# Substitutions in a minibinder against an SMI1-KNR4 cell-wall protein

The target was an SMI1-KNR4 cell-wall protein from Pontibacter lucknowensis, possibly a single domain of it. Its site comprised one face of a helix and the neighboring strands and loops, mixing tyrosines and histidines with acidic side chains.

Target sequence: MGLKCEGSTIESIEKEQNKRGIRLPKAYKDFLRVCGEGAAQLFCGDVIELRHLDYINDSGRETYEAAFGQKCPSNIFFILEHHGYSYCYFKLNDGDNPDLYLLVYGDEVTNELFGKIDHLLDYKIGLLKK

Starting binder, 75 residues: NGRLKELEEILENVDKYTVDEVKQKIEDHFKDNPEALAMARKAFDRIEKTFDDPDIIKRQFVYFAIFVYRVFKNQ

Modelled complex:
């Protein structure tokens, strides 16, 4: 299958939290421990890596502001960018397994509840089997 | 829409171009819209600081150019 996932260390996750002055939810930290340094086939075309979170959030906040004409709330935290038009985010301080939202700035703009991180993983696994 | 098609053609042929050539083609595309050009250039800076692989950089340039196009189409 060629699935290769590289996880982030606990130390790198703590460093990122301290840098930003935030606490990340357990479900996302668990995801980072598995895939935080890359998951080439499972997340092909996605930017998800811990080391790229500045990029993911800068571009995600810009897209949110373009979509809704207002400043992106400070509690929104982006974790996935796809091809400059699609982003996954959750709200900080929304428990250990927060809801994920999918922001899409295509021909139409949508911002809808996607599910949980497990549902994102199931969705990506399903794409590989097609 | 012919303007989006121009950006899509850059993406279809992106392997034939250097990073600088892709940047120039996108700048030419937006030359008559200074606000779009400025937004595209901010994206170029972010992308170049983030990625080392020229193939990734070139594709990200075009993906974000399409985003910029959509922003100014919807205004």
């Amino acid at each position: 299958m060629g699935l290769k996932c590289e996880g982030s260390t606990i130390e790198s996750i703590e460093k990122e939290q301290n840098k930003r002055g935030i606490r990340l939810p357990k479900a996302y930290k668990d995801f980072l421990r598995v895939c935080g340094e890359g998951a080439a086939q499972l997340f092909c075309g996605d930017v998800i890596e811990l080391r790229h979170l500045d990029y993911i959030n800068d571009s995600g906040r810009e897209t949110y502001e373009a979509a809704f004409g207002q400043k992106c709330p400070s509690n929104i935290f982006f974790i996935l960018e796809h091809h400059g038009y699609s982003y996954c985010y959750f709200k900080l301080n929304d428990g250990d397994n927060p809801d994920l939202y999918l922001l899409v700035y295509g021909d139409e703009v949508t911002n809808e509840l996607f599910g949980k991180i497990d549902h994102l993983l199931d969705y990506k696994i399903g794409l590989l089997k097609k | 829409n012919g303007r989006l098609k121009e950006l899509e053609e850059i993406l279809e042929n992106v392997d034939k171009y250097t990073v600088d050539e892709v940047k120039q083609k996108i700048e030419d595309h937006f030359k008559d819209n200074p606000e779009a050009l400025a937004m595209a250039r901010k994206a170029f800076d972010r992308i170049e600081k983030t990625f080392d692989d020229p193939d990734i950089i070139k594709r990200q340039f075009v993906y974000f150019a399409i985003f910029v196009y959509r922003v100014f189409k919807n205004q």

The binder's third helix lay against target H52, Y55, S59 and E62, while its fourth extended from target Y55 past H83 to Y105 and D107. Each candidate was compared with the baseline, the best design up to that point. All structures and changes in binding were predicted computationally, and none was confirmed by measurement.

Candidate 1. V to M at position 71, in the fourth helix, replaced a valine that grazed target A66 and Y105. By prediction, this was a large loss for binding. No reliable complex emerged, perhaps because methionine was too long for the space.

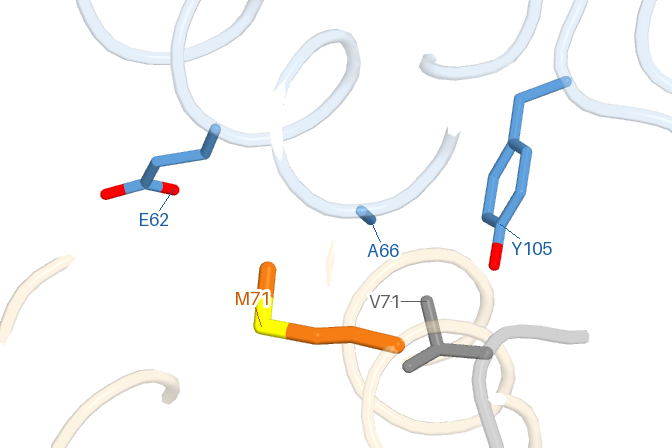
V to M at position 71 near target E62, A66 and Y105, with the old side chain gray, the new one orange and target residues blue. Throughout, dashed lines are the polar contacts of just the one model drawn; the discussion ignores those that don't recur across predictions.

Candidate 2. T to I at position 50, in the third helix, changed a residue resting against target H52 and Y55. Predicted binding improved, and this became the baseline. Isoleucine kept both contacts, plausibly offering the rings more nonpolar surface. Binder M39 also met target E62, and binder R46 traded packing against target S59 for a hydrogen bond.

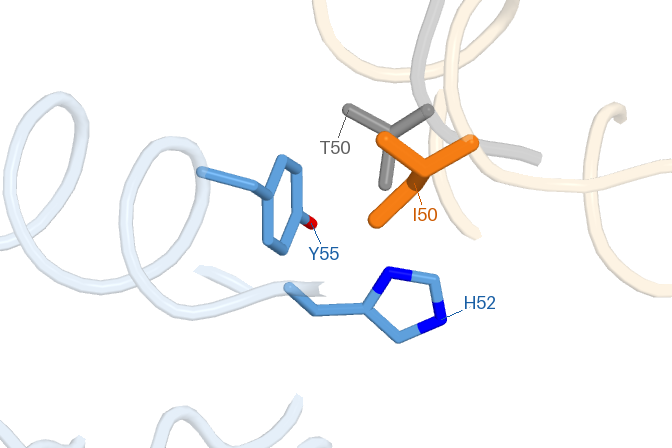
T to I at position 50 beside target H52 and Y55.

Candidate 3. K to I at position 42, in the third helix, removed a lysine at the fringe of target E62. The substitution strongly disfavored modelled binding. The binder found no dependable placement, suggesting that positive charge near the glutamate mattered despite scant contact.

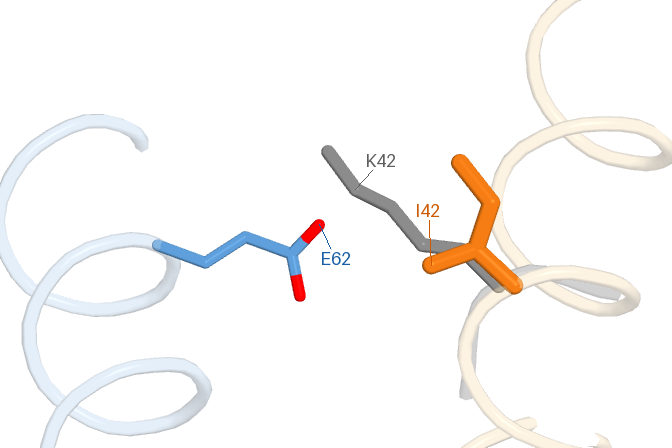
K to I at position 42 near target E62, overlaid on the earlier pose.

Candidate 4. M to Y at position 39, also in the third helix, altered a side chain lying against target E62. The calculation indicated a severe loss for binding. The arrangement became uncertain, possibly because a rigid ring could not adapt as methionine had.

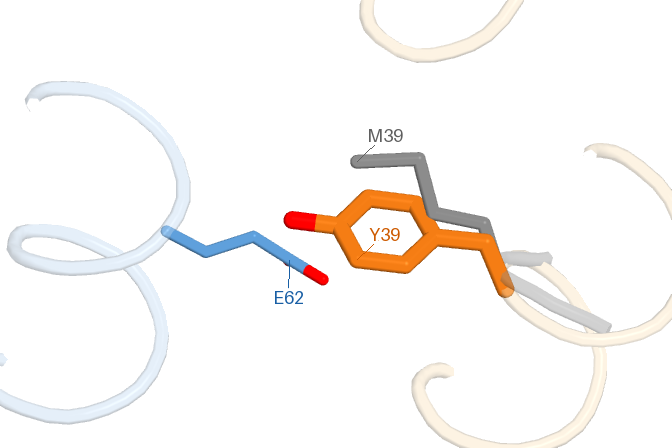
M to Y at position 39 near target E62, overlaid on the earlier pose.

Candidate 5. N to R at position 74, late in the fourth helix, replaced an asparagine hydrogen-bonded to target Y105. The variant was improved in predicted binding and became the baseline. Arginine lay along Y105 and hydrogen-bonded to the backbone of target G106 and D107, while binder Y63 gained a hydrogen bond to target H83. Its reach and charge probably suited this acidic loop.

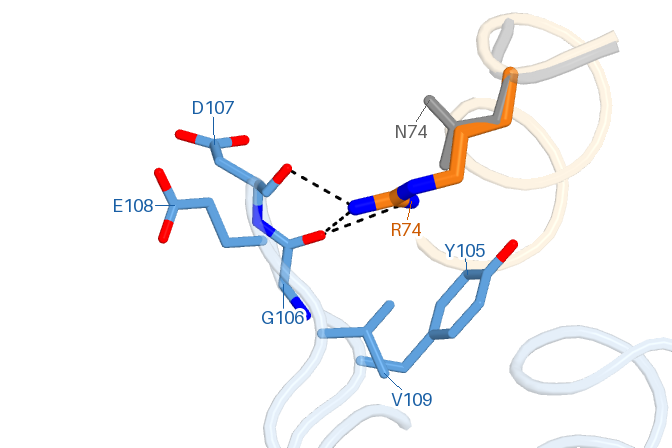
N to R at position 74 with target Y105, G106, D107, E108 and V109.

Candidate 6. V to M at position 71 was applied to the new baseline, where valine sat against target Y105. It heavily disfavored computed binding. Again no credible complex formed, so the nearby arginine had apparently not made methionine acceptable.

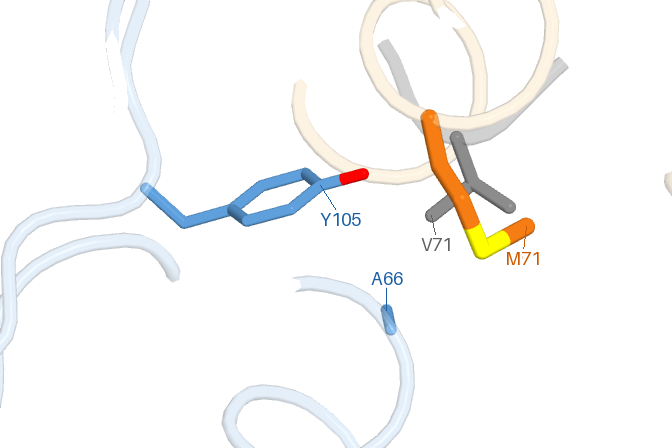
V to M at position 71 near target A66 and Y105, overlaid on the earlier pose.

Candidate 7. A to Q at position 43 enlarged a third-helix residue with no persistent target contact. This was a large predicted loss for binding. Glutamine hydrogen-bonded to target S59 and binder I47 settled against target Y55, but binder R46 and F64 lost their packing with Y55, and binder M39 left target E62. The added bulk likely displaced more than the new bond repaid.

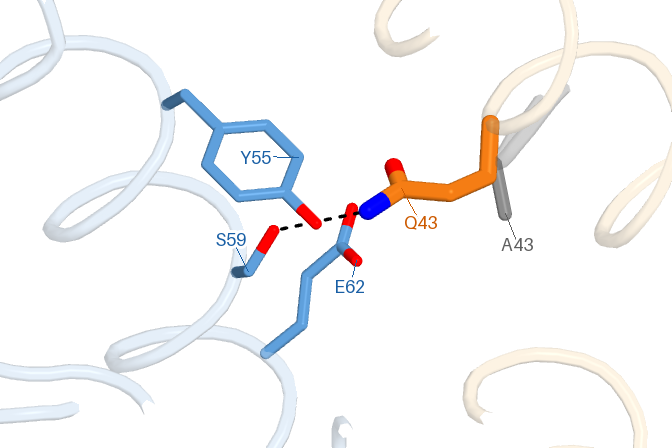
A to Q at position 43 with target Y55, S59 and E62.

Candidate 8. V to I at position 68 changed a fourth-helix residue that did not regularly touch the target. Modelled binding was impaired. Isoleucine made no lasting contact either, yet binder M39 and F67 lost target E62, and binder R74 lost its bond to target G106. The extra carbon may have shifted the binder's own helices.

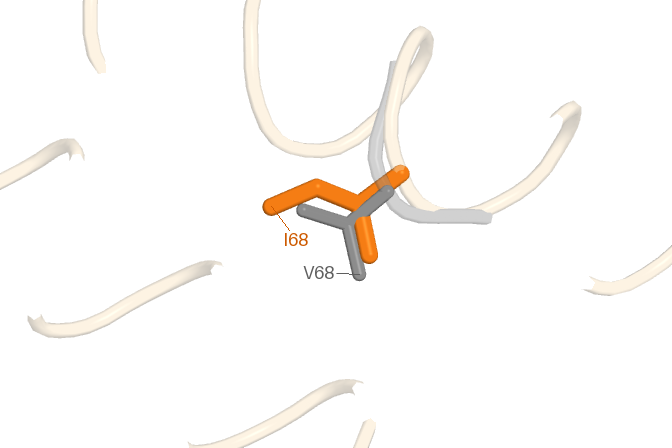
V to I at position 68, with no target residue close enough to draw.

Candidate 9. R to F at position 46, in the third helix, removed an arginine that lay against target Y55 and D58, hydrogen-bonded to S59 and formed a salt bridge with E62. The substitution sharply disfavored predicted binding. No trustworthy pose remained, presumably because phenylalanine could supply neither polar interaction.

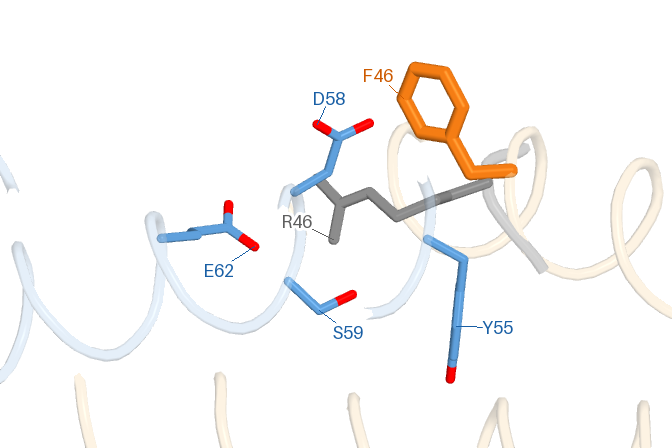
R to F at position 46 near target Y55, D58, S59 and E62, overlaid on the earlier pose.

Candidate 10. I to D at position 47, in the third helix, replaced a residue that brushed target Y55. As computed, this was a major loss for binding. The complex was left unresolved; a charge at a probably part-buried position may have disturbed the binder's packing.

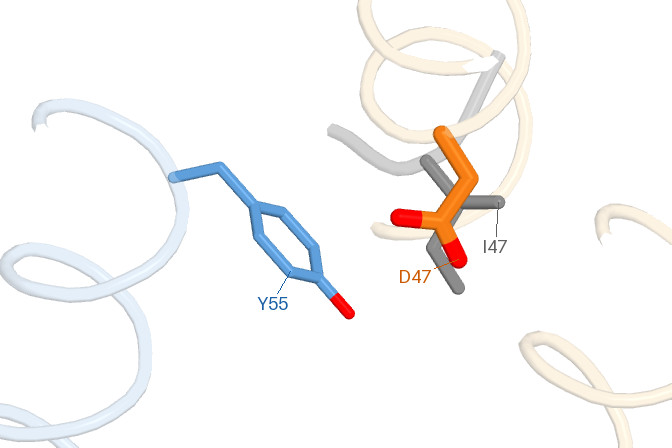
I to D at position 47 near target Y55, overlaid on the earlier pose.

Candidate 11. R to Y at position 74 exchanged the arginine that engaged target Y105 and the backbone of G106 and D107. Predicted binding was badly impaired. The binder could not be placed reliably. Since asparagine had been tolerated, the ring's rigid bulk was probably at fault as well as the lost bonds.

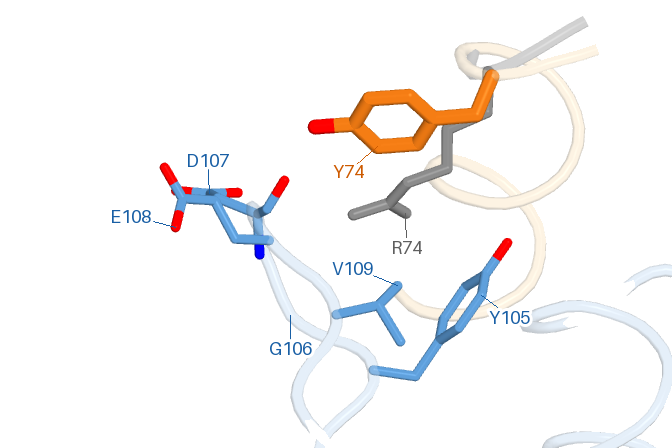
R to Y at position 74 near target residues Y105 to V109, overlaid on the earlier pose.

Candidate 12. I to M at position 50 changed the residue against target H52 and Y55. It strongly disfavored binding in the model. Methionine retained both partners, so the contacts did not explain the result.

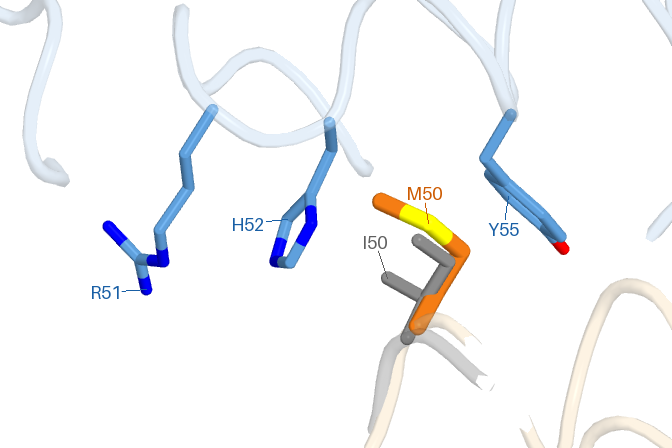
I to M at position 50 with target R51, H52 and Y55.

Candidate 13. K to G at position 42 was combined with F to W at position 51. The lysine had skimmed target E62, and the phenylalanine, in a loop, had nestled against target V47, H52 and Y55. Together they were a large predicted loss for binding. No convincing complex resulted. Lost charge, a loosened helix or an oversized ring could each have contributed.

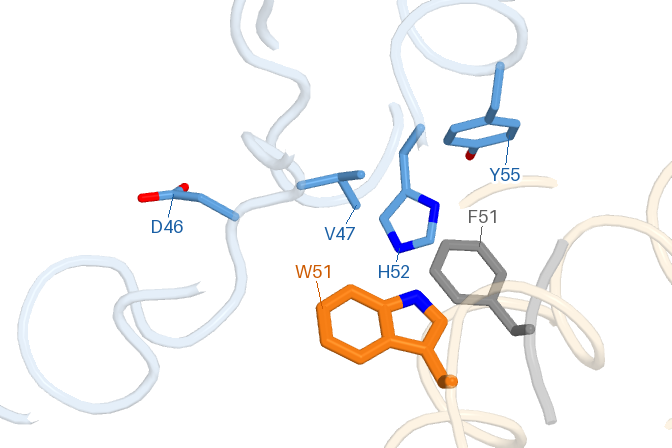
F to W at position 51 with target D46, V47, H52 and Y55.

Candidate 14. Y to H at position 63, in the fourth helix, replaced a tyrosine that leaned on and hydrogen-bonded to target H83. Computed binding was essentially unchanged, and the baseline was kept. Histidine preserved the packing without the bond, suggesting that ring contact was what counted.

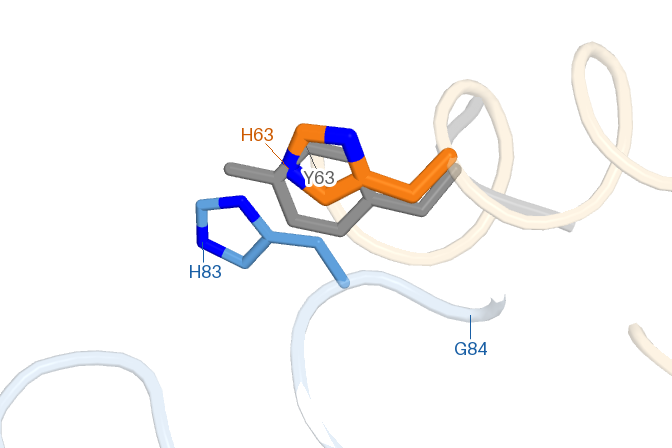
Y to H at position 63 beside target H83 and G84.

Candidate 15. R to N at position 46 shortened the side chain spanning target Y55, D58, S59 and E62. This greatly disfavored predicted binding. No dependable pose was found; asparagine, though polar, presumably lacked the necessary reach and charge.

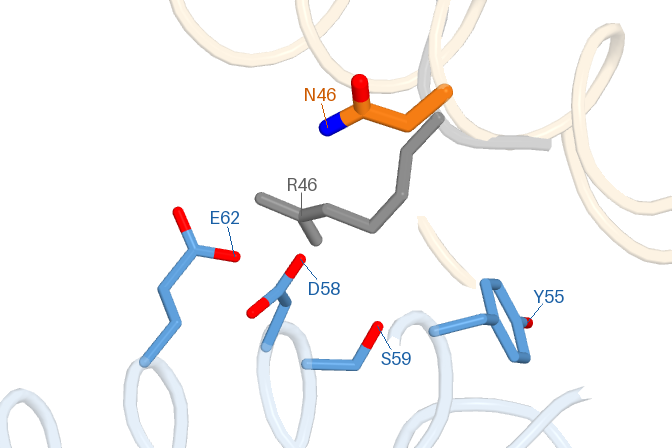
R to N at position 46 near target Y55, D58, S59 and E62, overlaid on the earlier pose.

Candidate 16. Y to I at position 63 substituted an aliphatic group for the ring against target H83. The modelled loss for binding was severe. The binder's placement became doubtful which, given the tolerance for histidine, pointed to a need for a flat aromatic surface.

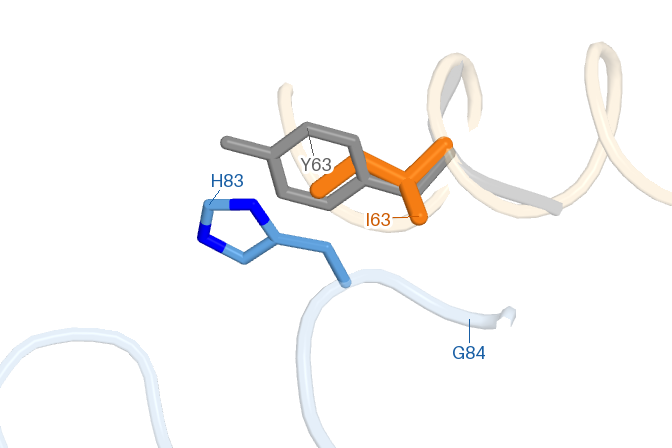
Y to I at position 63 near target H83 and G84, overlaid on the earlier pose.

Candidate 17. R to H at position 46 put an imidazole in place of the arginine paired with target E62 and S59. Expected binding was greatly impaired. No reliable complex appeared, probably because histidine, short and mostly neutral, could not maintain the salt bridge.

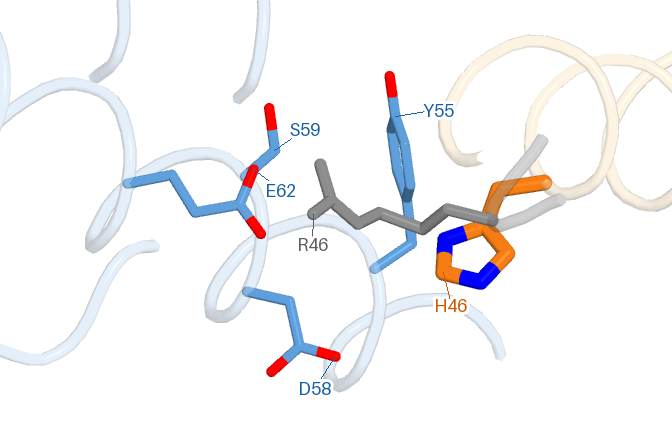
R to H at position 46 with target Y55, D58, S59 and E62.

Candidate 18. Q to E at position 24 was combined with I to T at position 50. The glutamine, in the second helix, had no persistent target contact, whereas the isoleucine touched target H52 and Y55. The pair favored predicted binding and became the baseline. Glutamate stayed clear of the target and the restored threonine kept both partners. The contacts left the gain unexplained, and neither substitution could be credited alone.

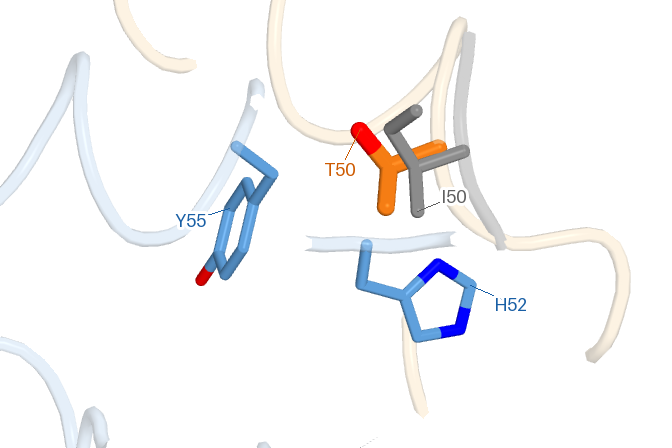
I to T at position 50 beside target H52 and Y55.

Candidate 19. V to M at position 71 was made on this baseline, with valine still against target Y105. It was a large computed loss for binding. The pose was once more uncertain, consistent with a tight space.

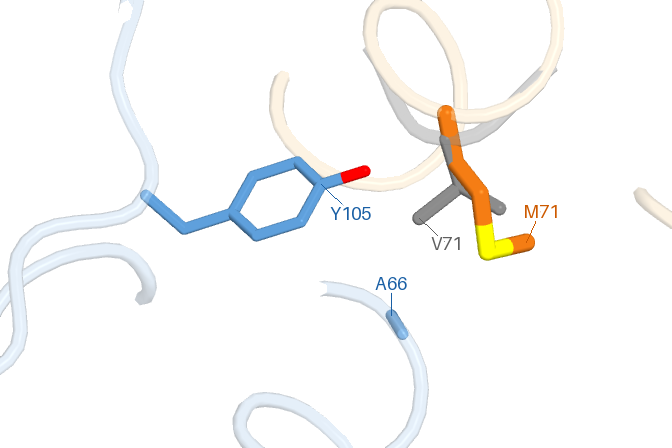
V to M at position 71 near target A66 and Y105, overlaid on the earlier pose.

Candidate 18 was the best design overall, with a confidently modelled interface and far better predicted binding than the start. It differed from the start by Q to E at position 24 and N to R at position 74.

Final binder: NGRLKELEEILENVDKYTVDEVKEKIEDHFKDNPEALAMARKAFDRIEKTFDDPDIIKRQFVYFAIFVYRVFKRQ

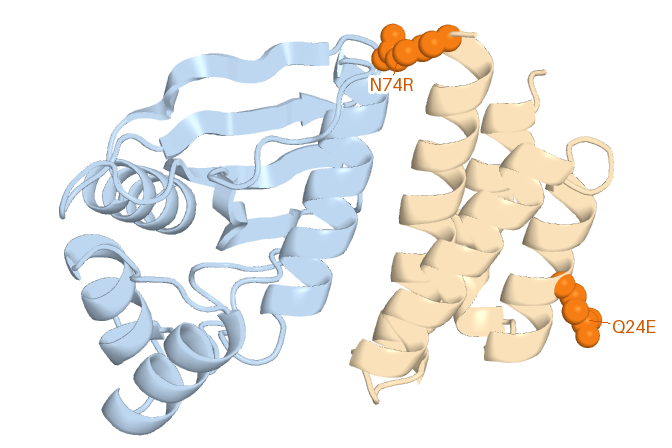
The final complex, with the target pale blue, the binder pale orange and side chains differing from the start as orange spheres.

The predictions favored a nonpolar center flanked by long, positively charged side chains. Binder F51 and F64 met target Y55, Q60 hydrogen-bonded to target Y55 and E81, and F67 lay between the target's helix and Y105, although none of these was varied alone. Arginine was preferred at binder position 46, facing target S59 and E62, and at 74, where it joined R70 at the loop around target D107. Position 63 favored an aromatic ring against target H83, and position 50 a β-branched residue, threonine or isoleucine, against target H52 and Y55.

The predictions also favored retaining binder M39, K42 and I47, which had limited target contact. They argued against enlarging binder A43, V68 or V71, placing an acid at 47, or adding hydrogen bonds at the expense of established packing.